Client: The target is a TPR repeat protein from Cuniculiplasma, possibly just one domain: MGFLSLRRNRTKSAVVNLESENDRIEPYMVKVLEKDHEKRTMNYEKNSSLAYEYVSSSLILAEVYAKIGKMDDARKLLDSSKNEIDKIESVEKRNTMETLYGKVEKRIH

My starting nanobody, numbered sequentially along the chain, is: QVQLQESGGGLVQPGGSLRLSCAASGTLSLILMIGWYRQAPGKERELVASITVDGNAIYAESVEGRFTISRDNVKNTLYLQMNSLKPEDTAMYYCRDIFSRSWGQGTQVTVSS

Where does it sit?

Consultant: On a mostly helical surface. The binder's CDR1 lies against target L59, I60, T96 and L100, and its CDR2 against V32, L33, D36 and R40. CDR3 reaches target D23, E63 and V64, while the framework meets Y28 and M29. All structures and outcomes here come from a prediction model, with nothing measured.

Client: What does R96→A in CDR3 do?

Consultant: Computed binding stays level. The arginine only grazes target N22 and D23, so alanine has little to lose, although the pose shifts.

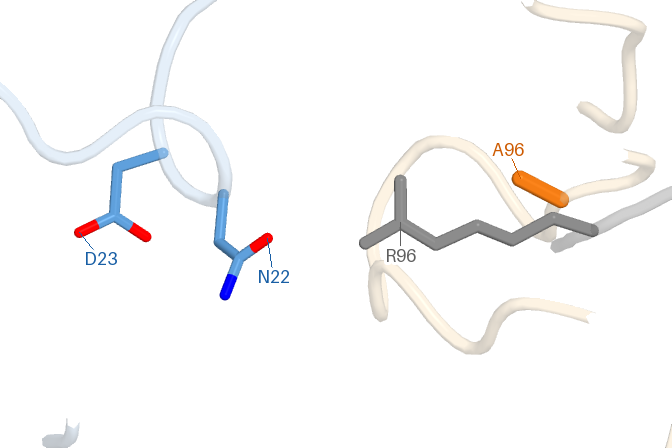
R96→A near target N22 and D23, with the old side chain gray, the new orange and the target blue. In every panel, a dashed line is a polar contact in that particular model; some don't hold up in repeat predictions, and the text doesn't count them.

Client: And L30→N in CDR1 with F99→L in CDR3?

Consultant: That mutant scores far below the parent. Binder position 30 stops packing against target T96 and T99, while position 99 keeps target E63 but loses V64. Either loss could be responsible.

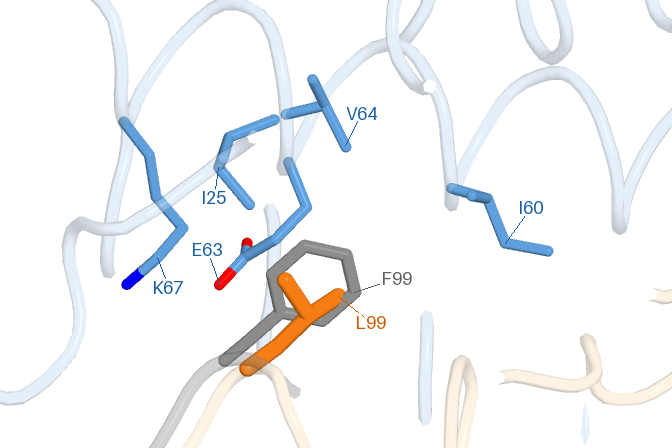
F99→L with target E63, V64 and K67.

Client: How about I31→T in CDR1 with R101→K in CDR3?

Consultant: The model sees no real difference. Either residue at 31 just brushes target L100. Lysine gives up the salt bridge to target D23, which therefore looks dispensable.

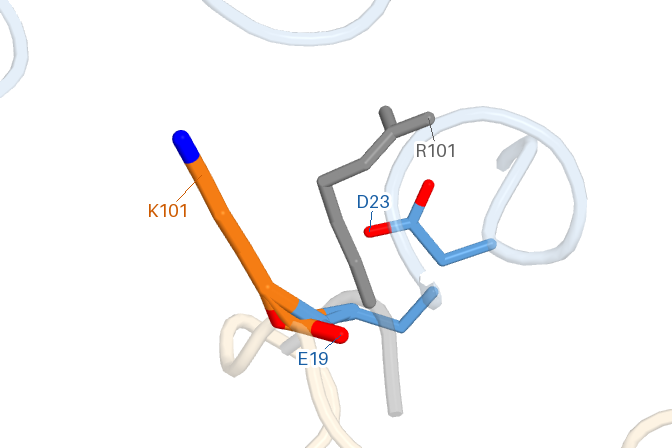
R101→K with target E19 and D23.

Client: What about D54→N in CDR2?

Consultant: Computed binding goes up, and this becomes the parent. Aspartate's salt bridge to target R40 gives way to packing on R40 and a hydrogen bond to target S56. Binder I58 also gains target Y28, and binder R96 pairs with D23. A neutral amide may fit better because acidic target residues D36 and E53 lie nearby.

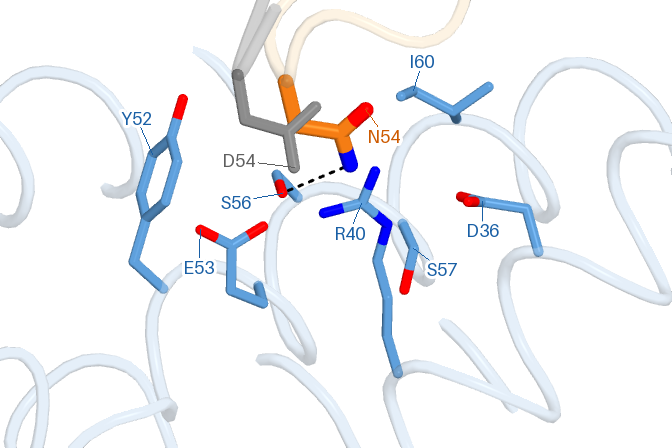
D54→N among target D36, R40, E53 and S56.

Client: Suppose N54→D is combined with F99→I?

Consultant: The result is much less likely to bind, by the model. The salt bridge to target R40 returns, but isoleucine holds only target E63, where phenylalanine also covers V64 and K67. The pose moves, and binder I58 loses target Y28 and L33. Undoing the earlier gain probably explains part of the drop.

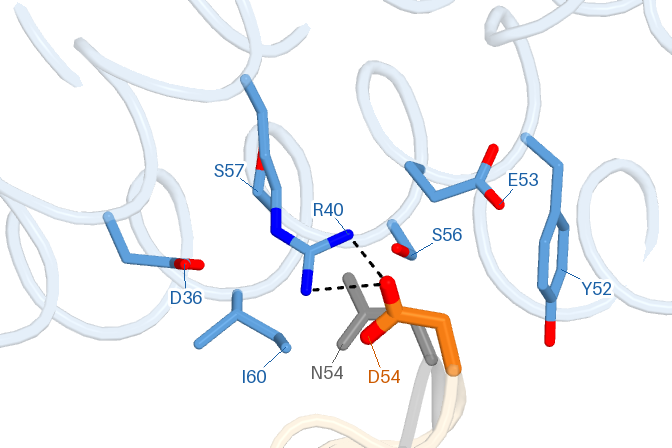
N54→D with target R40, Y52 and S56.

Client: And L30→Y with Y59→M in CDR2?

Consultant: They score level with the parent. Tyrosine packs against target T96 and T99 as leucine does, and binder position 59 hardly reaches target Y28 either way.

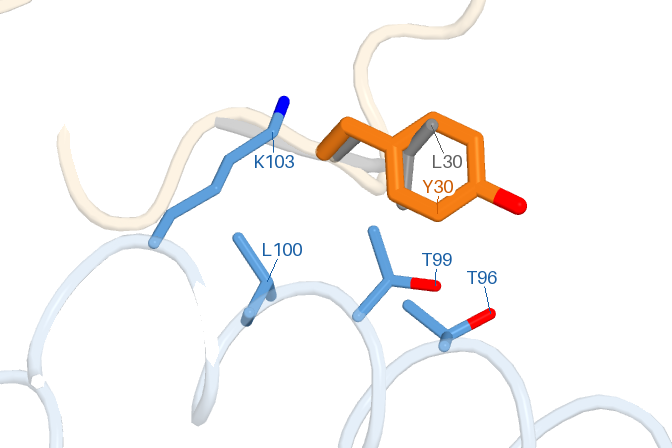
L30→Y beside target T96 and T99.

Client: What happens with S29→I in CDR1 and F99→Y?

Consultant: Computed binding falls sharply. Serine only skims the target, but phenylalanine packs there, and neither replacement finds a steady contact. The nanobody shifts, losing binder N56's hydrogen bond to target D36 and binder R96's salt bridge. I can't separate the two substitutions.

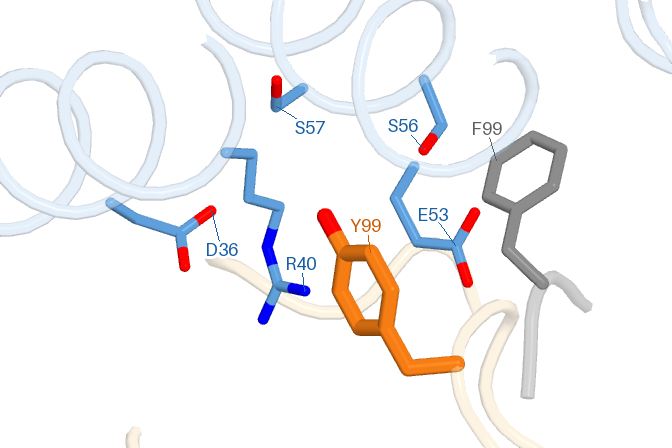
F99→Y, with the old binder laid onto the new pose, and target D36, R40 and E53.

Client: And S29→A alone?

Consultant: It is expected neither to help nor to hurt. Both small residues lie at the fringe of target T96 and L100, so the hydroxyl seems unnecessary.

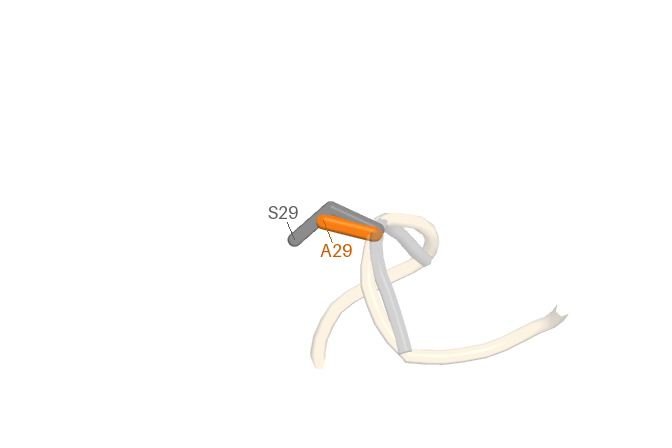
S29→A, with no target residue close enough to draw.

Client: What does I58→Q in CDR2 do?

Consultant: It is expected to hurt. Isoleucine packs against target Y28, V32 and L33, whereas glutamine keeps only V32. The pose shifts, and binder L47 leaves target M29. A polar amide is probably a poor match for this greasy patch.

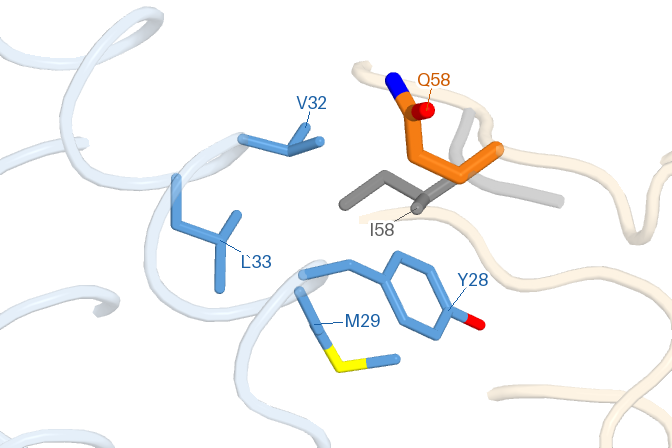
I58→Q with target Y28, V32 and L33.

Client: How does L30→Y fare with F99→Y?

Consultant: It scores below the parent. Binder Y30 keeps its packing and adds a backbone hydrogen bond with target K103. Binder Y99 trades target V64 for A66 and R107 as the pose moves. Since L30→Y is tolerated in another mutant, I suspect the added hydroxyl at 99.

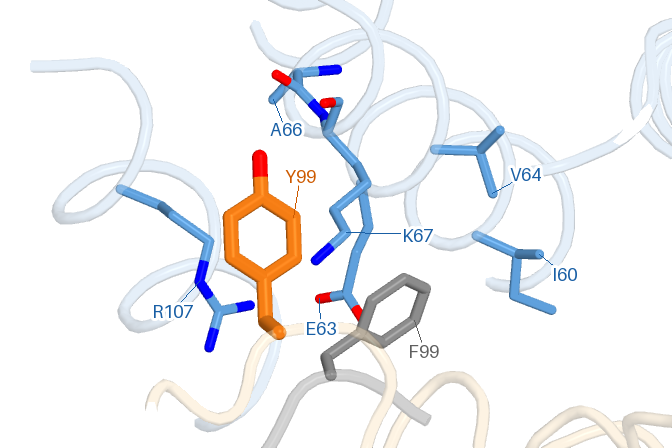
F99→Y with target E63, V64, A66, K67 and R107.

Client: And L30→D with S50→Q in CDR2?

Consultant: This is expected to be a much weaker binder. Aspartate loses the packing on target T96 and T99, while position 50 stays marginal to target M29. Binder M33 loses M29, and binder N56 loses target D36. The new charge or glutamine's extra bulk could be the cause.

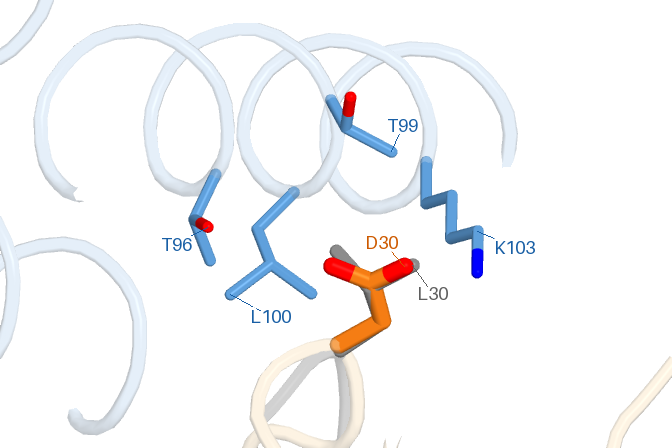
L30→D with target T96, T99 and K103.

Client: What about N54→E with F99→W?

Consultant: Computed binding drops steeply. Glutamate forms a salt bridge with target R40 and keeps the hydrogen bond to target S56. Tryptophan reaches target A66 and R107 but leaves V64. The pose shifts and binder L30 loses its packing, perhaps because the larger side chains fit badly.

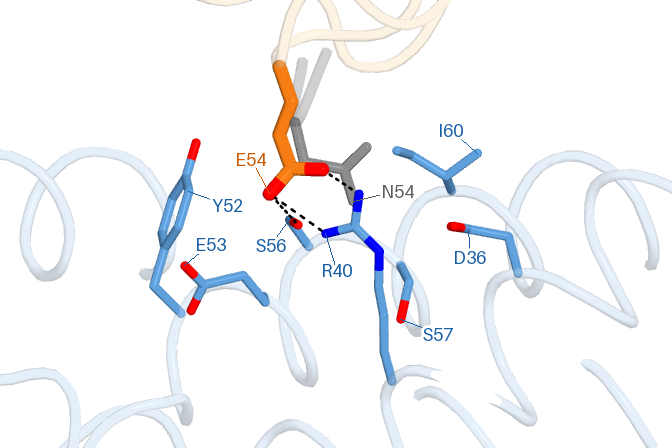
N54→E with target R40, Y52 and S56.

Client: And F99→P by itself?

Consultant: It scores far below the parent. Proline keeps target E63 and makes a backbone hydrogen bond with K67, but no longer packs on V64 or K67. Binder N56 also loses target D36. This substitution isolates position 99, suggesting that the phenyl ring matters, though proline may also distort the loop.

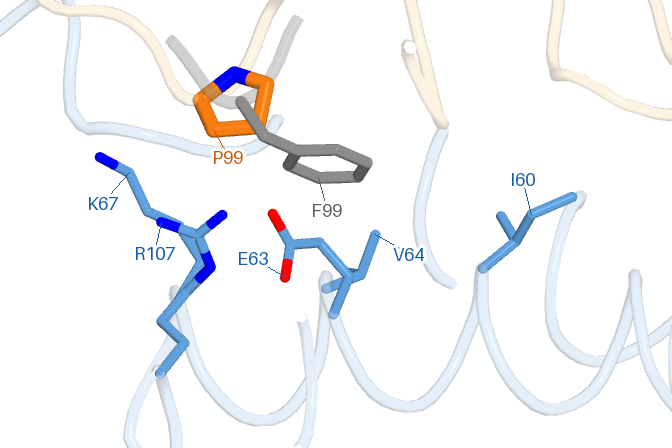
F99→P with target E63, V64 and K67.

Client: How about N56→T in CDR2 with S100→G in CDR3?

Consultant: That mutant is more likely to bind, by the model, and becomes the parent. Threonine keeps the hydrogen bond to target D36, packs against it and adds a bond to target R40, which binder N54 now hydrogen-bonds too. Glycine gives up only a faint touch on target D23. The richer polar network is a plausible reason, but loop flexibility from glycine could contribute.

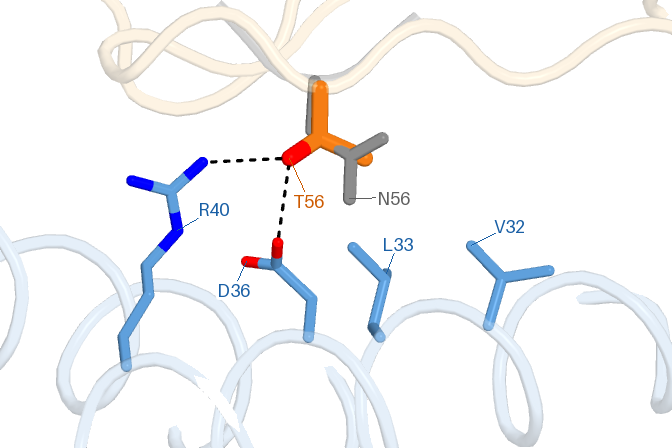
N56→T with target D36 and R40.

Client: What do N54→L and F99→I do together?

Consultant: Computed binding goes down. Leucine packs broadly, from target R40 to Y52 and S57, but cannot make the amide's hydrogen bonds, and binder T56 loses its bond to R40. Isoleucine at 99 again holds only target E63. Both changes may cost something.

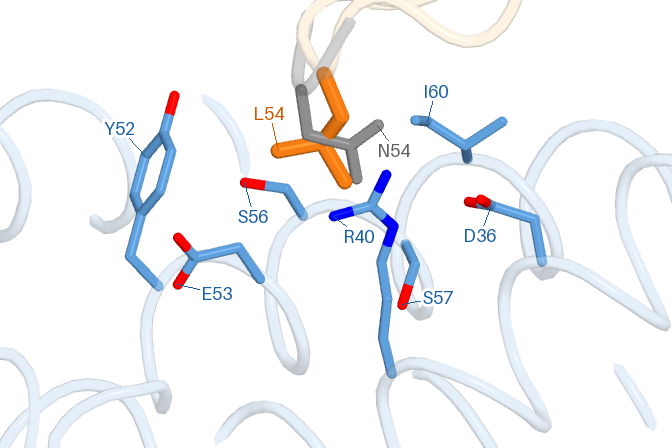
N54→L with target R40, Y52, E53, S56 and S57.

Client: And R96→Y?

Consultant: It scores about the same as the parent. The salt bridge to target D23 goes, while the new tyrosine and binder Y37 settle against target R24, possibly compensating.

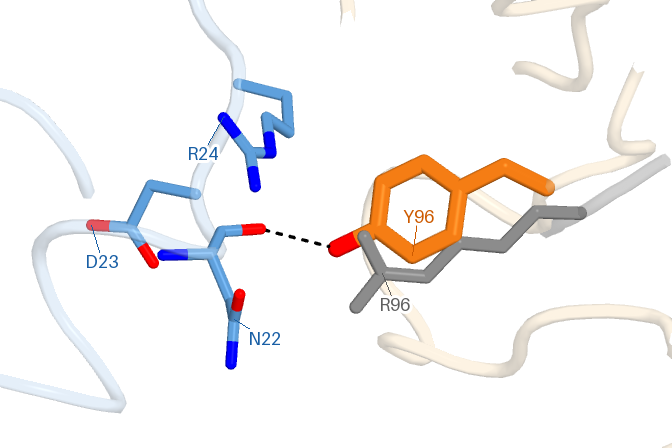
R96→Y with target D23 and R24.

Client: What about L30→N alone?

Consultant: Computed binding holds steady, although the packing on target T96 and T99 is lost. That points to F99→L as the trouble in the earlier pairing, with the caveat that the parent differs.

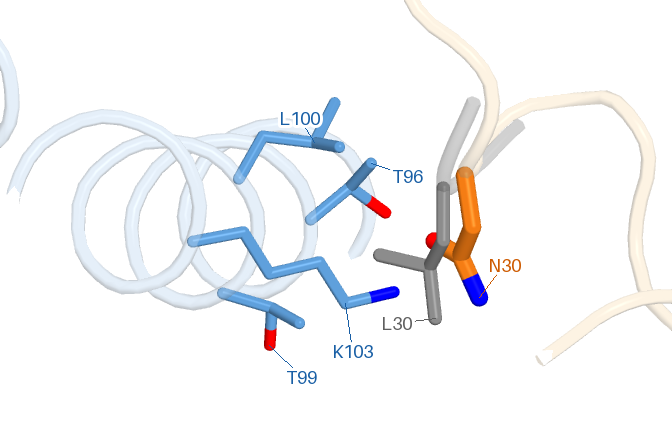
L30→N with target T96, T99 and L100.

Client: And V53→R with T56→S, both in CDR2?

Consultant: The pair is expected to hurt badly. Valine lightly touches target Y52 and I60, whereas arginine puts a positive charge beside target R40. Serine loses threonine's bonds to target D36 and R40, the pose shifts, and binder N54 loses its bonds to R40. Repulsion, the missing methyl group or both may unravel the network.

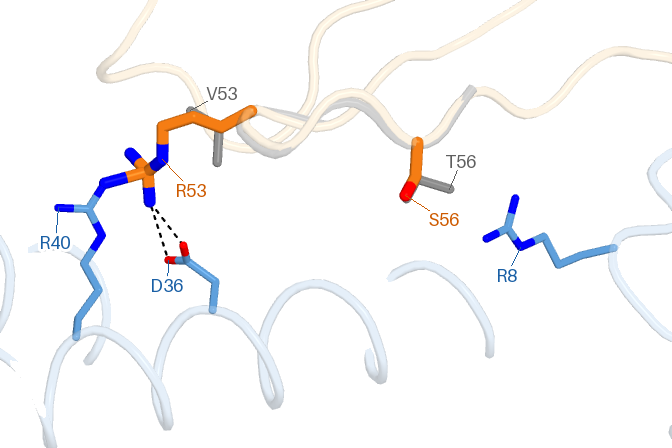
V53→R and T56→S, with the old binder laid onto the new pose, and target R8, D36 and R40.

Client: Which design comes out best overall?

Consultant: The one carrying D54→N, N56→T and S100→G. It has a confidently modelled interface and is expected to be a stronger binder than the start: QVQLQESGGGLVQPGGSLRLSCAASGTLSLILMIGWYRQAPGKERELVASITVNGTAIYAESVEGRFTISRDNVKNTLYLQMNSLKPEDTAMYYCRDIFGRSWGQGTQVTVSS

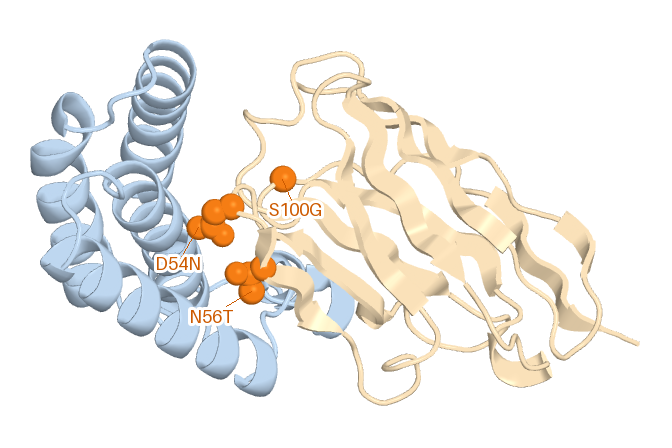
The final complex, target pale blue and binder pale orange, with side chains that differ from the start as orange spheres.

Client: So what does this target want from a binder?

Consultant: The predictions favor compact, neutral hydrogen-bonding residues facing target D36, R40 and S56: asparagine at binder 54 and threonine at 56, the latter supported only alongside G100. They favor hydrophobic isoleucine at 58 against target Y28, V32 and L33, and phenylalanine at 99 against target E63, V64 and K67. Every mutant replacing that phenylalanine scores below its parent, though most carry another substitution.

Binder L32, M33, L47 and T52 also pack against the target, but their importance is untested. Position 96 is permissive, and 29, 30, 31, 59 and 101 each tolerate some change.

The predictions argue against an acid at 54, even with its salt bridge, and against glutamine at 58 or proline at 99. Less certainly, they disfavor a positive charge near target R40 and the pairing of D30 with Q50.